Side-chain substitutions in a minibinder designed against a mycobacterial deacetylase

A glutamate on a target loop stood out in the modelled binding site, ringed by basic, acidic and aromatic side chains of the binder. The target was 1D-myo-inositol 2-acetamido-2-deoxy-alpha-D-glucopyranoside deacetylase from Mycobacterium tuberculosis, and the binder was a helical miniprotein of 66 residues. All structures were predicted, and all effects were computed from their interfaces rather than measured.

Target sequence: MSETPRLLFVHAHPDDESLSNGATIAHYTSRGAQVHVVTCTLGEEGEVIGDRWAQLTADHADQLGGYRIGELTAALRALGVSAPIYLGGAGRWRDSGMAGTDQRSQRRFVDADPRQTVGALVAIIRELRPHVVVTYDPNGGYGHPDHVHTHTVTTAAVAAAGVGSGTADHPGDPWTVPKFYWTVLGLSALISGARALVPDDLRPEWVLPRADEIAFGYSDDGIDAVVEADEQARAAKVAALAAHATQVVVGPTGRAAALSNNLALPILADEHYVLAGGSAGARDERGWETDLLAGLGFTASGT

Starting binder sequence: DWKRRKELEELKEKAKELKKSGELSFWEIMIEFSFFLDSIRRFLDYKEYKELKKEAMEFLLELRKQ

Here is the predicted structure of the unmutated complex.
Amino acid sequence: MSETPRLLFVHAHPDDESLSNGATIAHYTSRGAQVHVVTCTLGEEGEVIGDRWAQLTADHADQLGGYRIGELTAALRALGVSAPIYLGGAGRWRDSGMAGTDQRSQRRFVDADPRQTVGALVAIIRELRPHVVVTYDPNGGYGHPDHVHTHTVTTAAVAAAGVGSGTADHPGDPWTVPKFYWTVLGLSALISGARALVPDDLRPEWVLPRADEIAFGYSDDGIDAVVEADEQARAAKVAALAAHATQVVVGPTGRAAALSNNLALPILADEHYVLAGGSAGARDERGWETDLLAGLGFTASGT
Amino acid sequence: DWKRRKELEELKEKAKELKKSGELSFWEIMIEFSFFLDSIRRFLDYKEYKELKKEAMEFLLELRKQ
Repeated sequence: MSETPRLLFVHAHPDDESLSNGATIAHYTSRGAQVHVVTCTLGEEGEVIGDRWAQLTADHADQLGGYRIGELTAALRALGVSAPIYLGGAGRWRDSGMAGTDQRSQRRFVDADPRQTVGALVAIIRELRPHVVVTYDPNGGYGHPDHVHTHTVTTAAVAAAGVGSGTADHPGDPWTVPKFYWTVLGLSALISGARALVPDDLRPEWVLPRADEIAFGYSDDGIDAVVEADEQARAAKVAALAAHATQVVVGPTGRAAALSNNLALPILADEHYVLAGGSAGARDERGWETDLLAGLGFTASGT
Repeated sequence: DWKRRKELEELKEKAKELKKSGELSFWEIMIEFSFFLDSIRRFLDYKEYKELKKEAMEFLLELRKQ
């Protein structure tokens, strides 16, 4: 009996799934895998790009979260995922904002009762029975409080989901996640991608970092896996990023994008991972897996 | 808002020192400015925020040349 591969991505805010994992998600959905994305907040505290949506922000109408439901739905559809999953239901926990900002709501994700957040994610894991779970590294990538908290909640939930009698609030049959990864930014790929960009790829107001200015990311020896998606999957990532229109501007050629800070970065088809749990399968000459499902016994689909 | 403008000037001076010393790369300084701008956004009306953000970006482009 063959089994369909199942992958679960857990992210803090709408757009994170496309920025970090858009090519990987599209790569696996195009191959018939079941991919699900859990988003922990609605991104209510986000900045918007441009004047068009300025009144939606938390400082004005406070309607951005609702608007971003539509953006996430469209982005996931572009990646081959039928619907978003929100941790605890849409709006249960609010975007916490950057470190040092005043608390707007007592329902901040970082302040949530761990029994509720971990419990909600355990329930999702036991229902979906994913072979692969992906979230952020311990620093939450760039250190946003919600990214760090997502790492913490997901790590606890992966551990708890496999324990049948150890947690009183975890309904469903236990499920041990076979492989758990951190999504990371590969420094070599970022530098190479940035060098490949030309002025026609960029908007006039954007700043493209020079190679000597790029110091954030994982070196090759810290990486355990890469998904090397084809151009079709990269194009799906571009479309998903474009759907997050309040948050992301895609450049004229689809080769670069920028957030509200106008820092341009290449839109990479290669997405990199650290194996945080489970056992690695086959590795290439770099010491990297090239398939997150490696070692799990799946057969490539024909046709 | 003169208070937020004062805070921006203090960040600019800190950024010059951190870049000169090599403690932070230009990329890391860009990220620090992004965090600062987000933290002050709620204290400013939309027009004031856009002006301060533009001012910060112009400073960063000049700092980069050094």

The binder met this glutamate, target E47, and the surrounding surface with its second and third helices. Each candidate was made from and compared with the reference, meaning the best design up to that point.

The first candidate carried R42S in helix 2. Binder R42 had hydrogen-bonded to the backbone of target D102 while lying near the like charge of target R104. Relative to the reference, R42S was predicted to bind about the same, and it was not retained. Serine kept the backbone bond, and binder F43 gained contact with D102, suggesting that the long cationic side chain was dispensable.

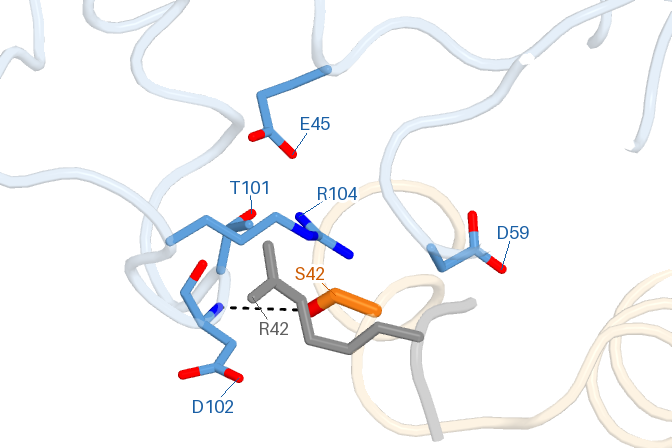
R42S near target E45, D59, T101, D102 and R104, with the old side chain in gray, the new one in orange and target residues in blue. These views use one predicted model apiece and draw its polar contacts as dashes; the discussion ignores those that don't recur across predictions.

In helix 3, R64Y replaced an arginine that formed a salt bridge with target E213 and a hydrogen bond to the backbone of target L208, close to target R210. The predicted interaction suffered severely, and the reference stood. The tyrosine could not be placed reliably. Its rigid, neutral ring probably could not reproduce the arginine's polar contacts, which appeared to outweigh any repulsion from R210.

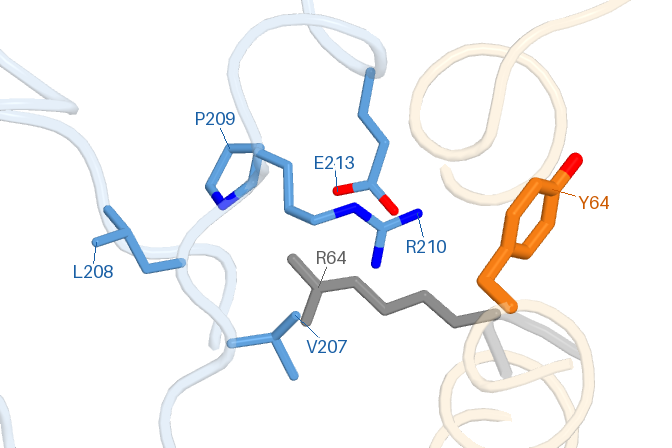
R64Y laid onto the earlier design's pose, with target V207, L208, P209, R210 and E213.

The substitution K53A shortened a helix 3 lysine that paired with target E47 and hydrogen-bonded to the backbone of target S260. The change was computed to destabilize binding and was set aside. No dependable geometry emerged, but a methyl group can supply neither interaction, which plausibly accounted for the loss.

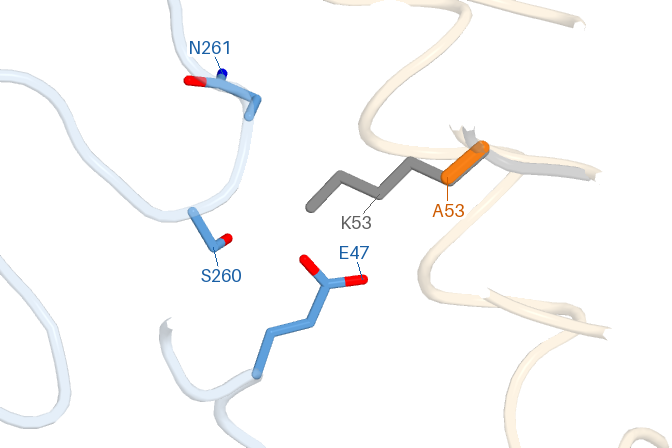
K53A with target E47, S260 and N261.

K53E reversed the charge of the same lysine, the partner of target E47 and S260. Computationally, this candidate bound unfavorably compared with the reference and was discarded. Its arrangement was uncertain. A carboxylate might have repelled E47, although the alanine result suggested that losing the lysine was costly in itself.

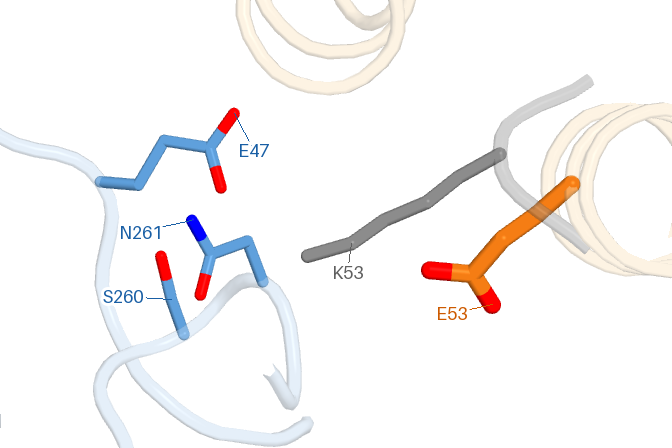
K53E with target E47, S260 and N261.

Further along helix 3, L61E replaced a leucine that only grazed target V207. Relative to the reference, it was predicted to bind worse and was not kept. The model left the glutamate's contacts unresolved. So light a contact hardly explained the result, though the leucine may have sheltered a nonpolar edge of the interface or supported the binder's own fold.

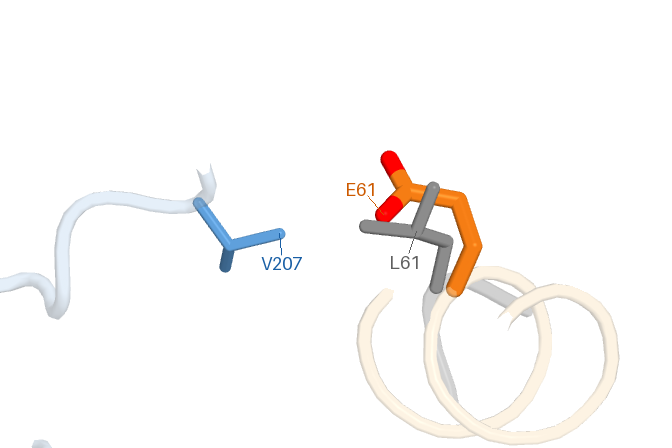
L61E with target V207.

K50Q removed the charge from a helix 3 lysine that formed a salt bridge with target D51. The modelled interaction was essentially unaffected, so the reference remained. Glutamine merely brushed target E47, and binder W27 lost contact with target I214. The bridge to D51 therefore seemed to contribute little, as is common when water competes for an ion pair.

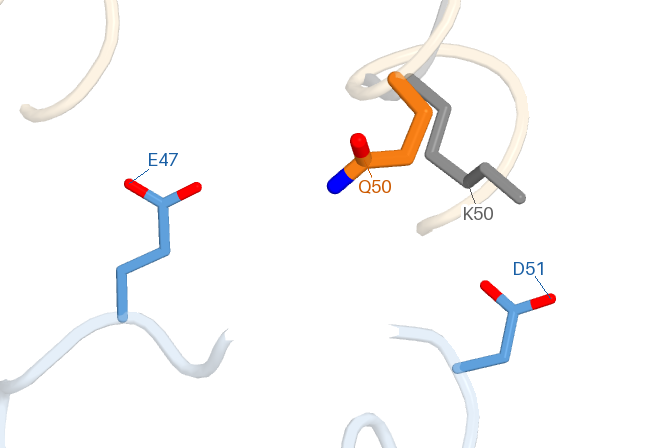
K50Q with target E47 and D51.

In helix 2, D38E lengthened an aspartate that rested against target M98 and lay near the negative charge of target E47. The change was computed to be neutral for binding and was not adopted. Glutamate kept the M98 contact without the close approach to E47, while binder W27 lost contact with target L190 and I214. Reduced repulsion may have offset the lost packing, or both may have been minor.

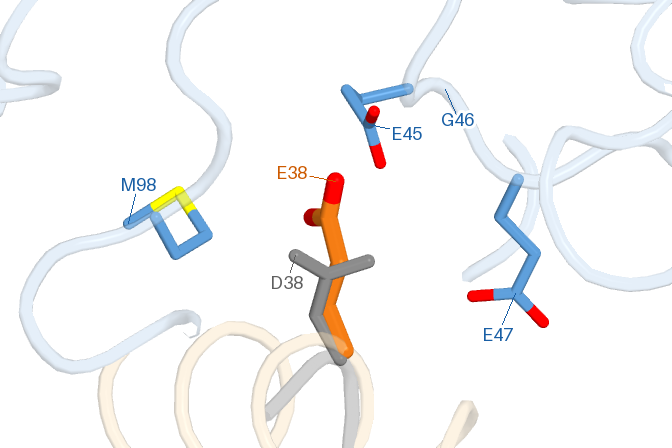
D38E with target E45, G46, E47 and M98.

R41Y altered a helix 2 arginine that hydrogen-bonded to the backbone of target E45, lay against target E47 and formed a salt bridge with target D59. Computationally, the candidate bound comparably to the reference, which stayed in place. Tyrosine made no persistent target contact, but binder R42 took up the bridge to D59. Binder W27 exchanged target L190 and I214 for V207 and L208, and binder D38 lost target M98. Compensation by the neighboring arginine may explain why so well-connected a residue could be replaced.

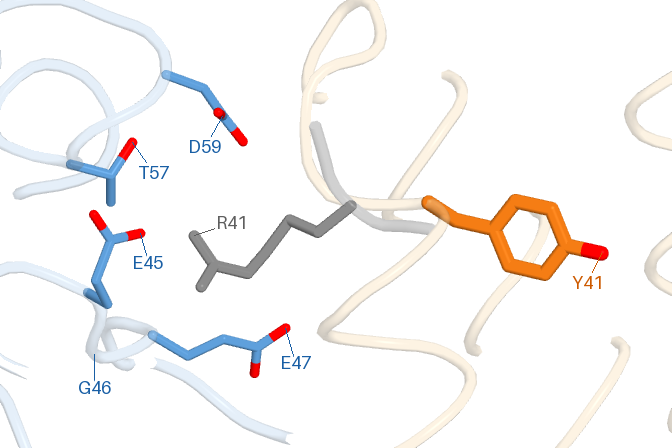
R41Y with target E45, G46, E47, T57 and D59.

K53N put a neutral amide in place of the lysine that linked target E47 and S260. Relative to the reference, it was predicted to bind worse and was dropped. Asparagine could not be positioned with confidence. Together with the alanine and glutamate results, this suggested that polarity alone was insufficient, and that the position needed lysine's charge, its reach or both.

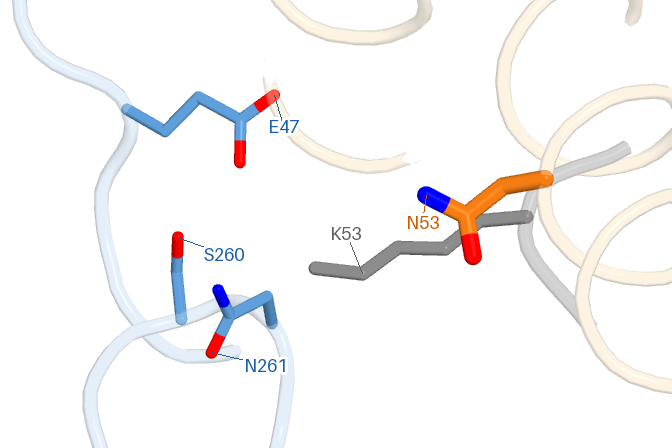
K53N with target E47, S260 and N261.

L61N introduced the same amide where the binder's leucine lightly touched target V207. The predicted interaction suffered, and the leucine was kept. No reliable placement was obtained. Because both a charged and a neutral polar residue fared worse here, loss of hydrophobic character was a likelier cause than charge alone.

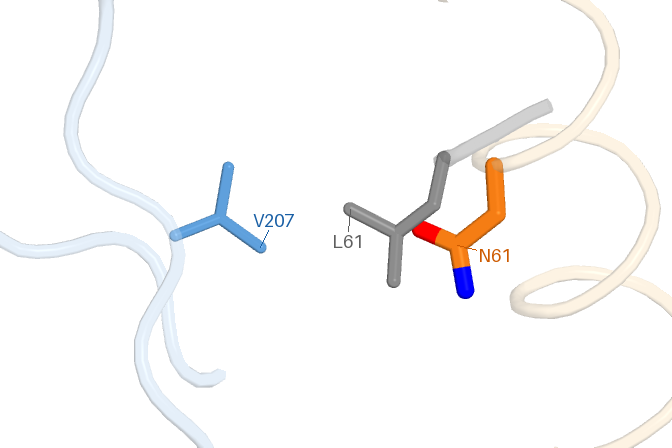
L61N with target V207.

Near the end of helix 3, K65E reversed the charge of a lysine that had no lasting contact with the target. The change was computed to stabilize binding, and this candidate became the reference. The glutamate formed a salt bridge with target R210. The gain probably came from giving that arginine an acidic partner where the binder had presented the positive charges of R64 and K65.

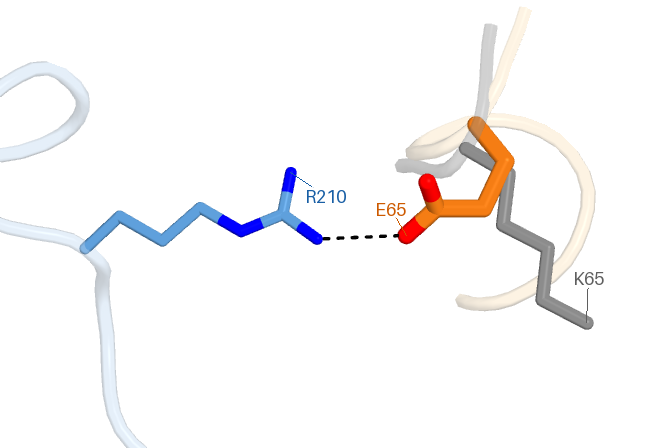
K65E with target R210.

On that background, Y46W enlarged a helix 3 tyrosine that lay against target D51 and A54 and hydrogen-bonded to D51 and the backbone of target G50. Computationally, the candidate bound favorably compared with the reference and replaced it. Tryptophan gave up the backbone bond but kept a hydrogen bond to D51, and it packed across target V48, G50, D51 and A54. The broader indole probably covered this surface better while still offering a hydrogen-bond donor.

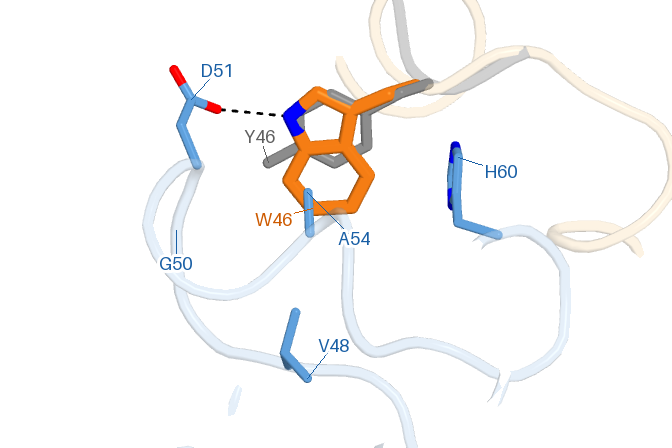
Y46W with target V48, G50, D51, A54 and H60.

F33Y added a hydroxyl to a helix 2 phenylalanine that did not consistently reach the target. Relative to the reference, it was predicted to bind better, and it was carried forward with K65E and Y46W. The tyrosine likewise found no stable target partner, although binder E28 gained contact with target F216 and binder D38 lost contact with target M98. These contacts did not clearly explain the gain, which may have been indirect.

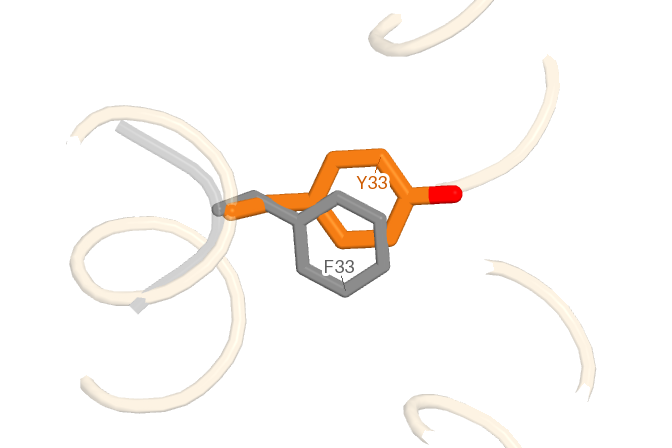
F33Y, with no target residue close enough to be drawn.

Also in helix 2, E28L replaced the glutamate that now lay against target F216. The modelled interaction benefited, and the substitution joined the reference. Leucine kept the F216 contact, and binder W27 gained target A264, while packing was lost between binder M30 and target V207 and between binder S34 and target N261. A nonpolar side chain probably suited the phenyl ring better than a carboxylate, which is costly to withdraw from water.

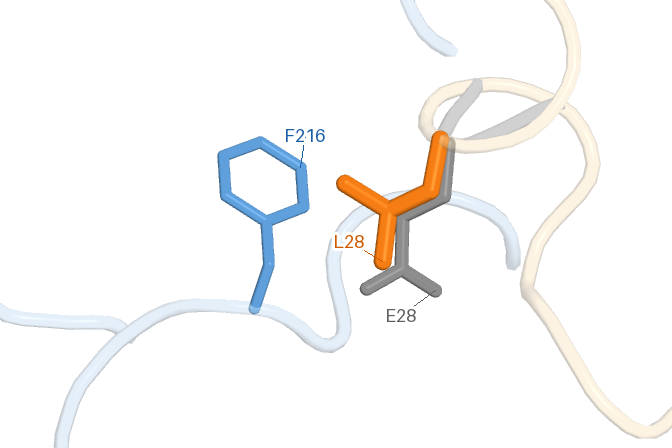
E28L with target F216.

At the adjacent binder position, W27V shrank a tryptophan nestled among target V207, L208, P209, E213, F216, L263, A264 and L265. The change was computed to be strongly destabilizing for binding and was rejected. Valine reached only P209 and E213. Binder F26 gained contact with target V207, and binder S25 lost its packing against target E213. The small, branched side chain apparently could not fill the largely hydrophobic space that the indole had spanned.

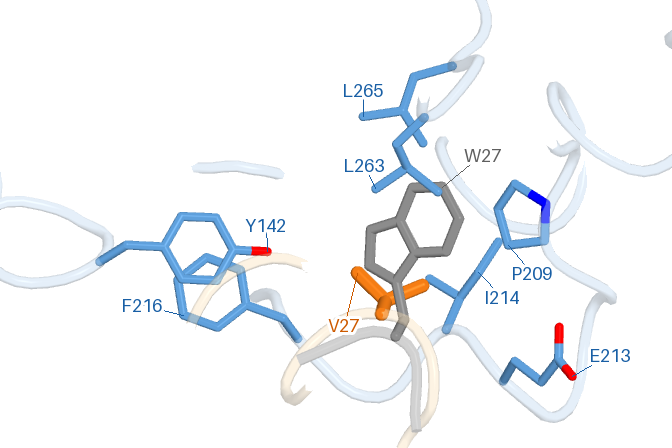
W27V with target Y142, P209, E213, I214, F216, L263 and L265.

The best design overall was therefore E28L+F33Y+Y46W+K65E. It was predicted to bind far better than the starting design, and its interface was modelled with confidence.

Final binder sequence: DWKRRKELEELKEKAKELKKSGELSFWLIMIEYSFFLDSIRRFLDWKEYKELKKEAMEFLLELREQ

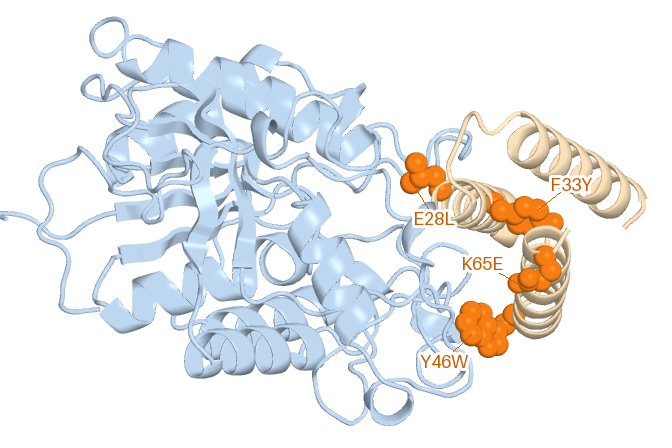
The final complex, with the target in pale blue, the binder in pale orange and the side chains of E28L+F33Y+Y46W+K65E as orange spheres.

Taken together, the predictions favored a binder anchored by a large aromatic residue at position 27, in the hydrophobic patch around target P209, F216 and L263. They also favored long cationic side chains at binder positions 53 and 64, with lysine serving target E47 and arginine serving target E213, each also bonding to the target backbone. Around these anchors, the preferred binder residues were leucine at 28 against target F216, leucine at 61 beside target V207, tryptophan at 46 over target V48 and A54, and glutamate at 65 opposite target R210. Tyrosine was preferred at binder position 33 for reasons that remained unclear. Binder positions 38, 41, 42 and 50 each tolerated the one substitution tried, so a modelled salt bridge or hydrogen bond did not by itself mark a residue as essential. The changes to avoid, according to the predictions, were shrinking binder W27, removing the positive charge of binder K53 or R64, and making binder L61 polar.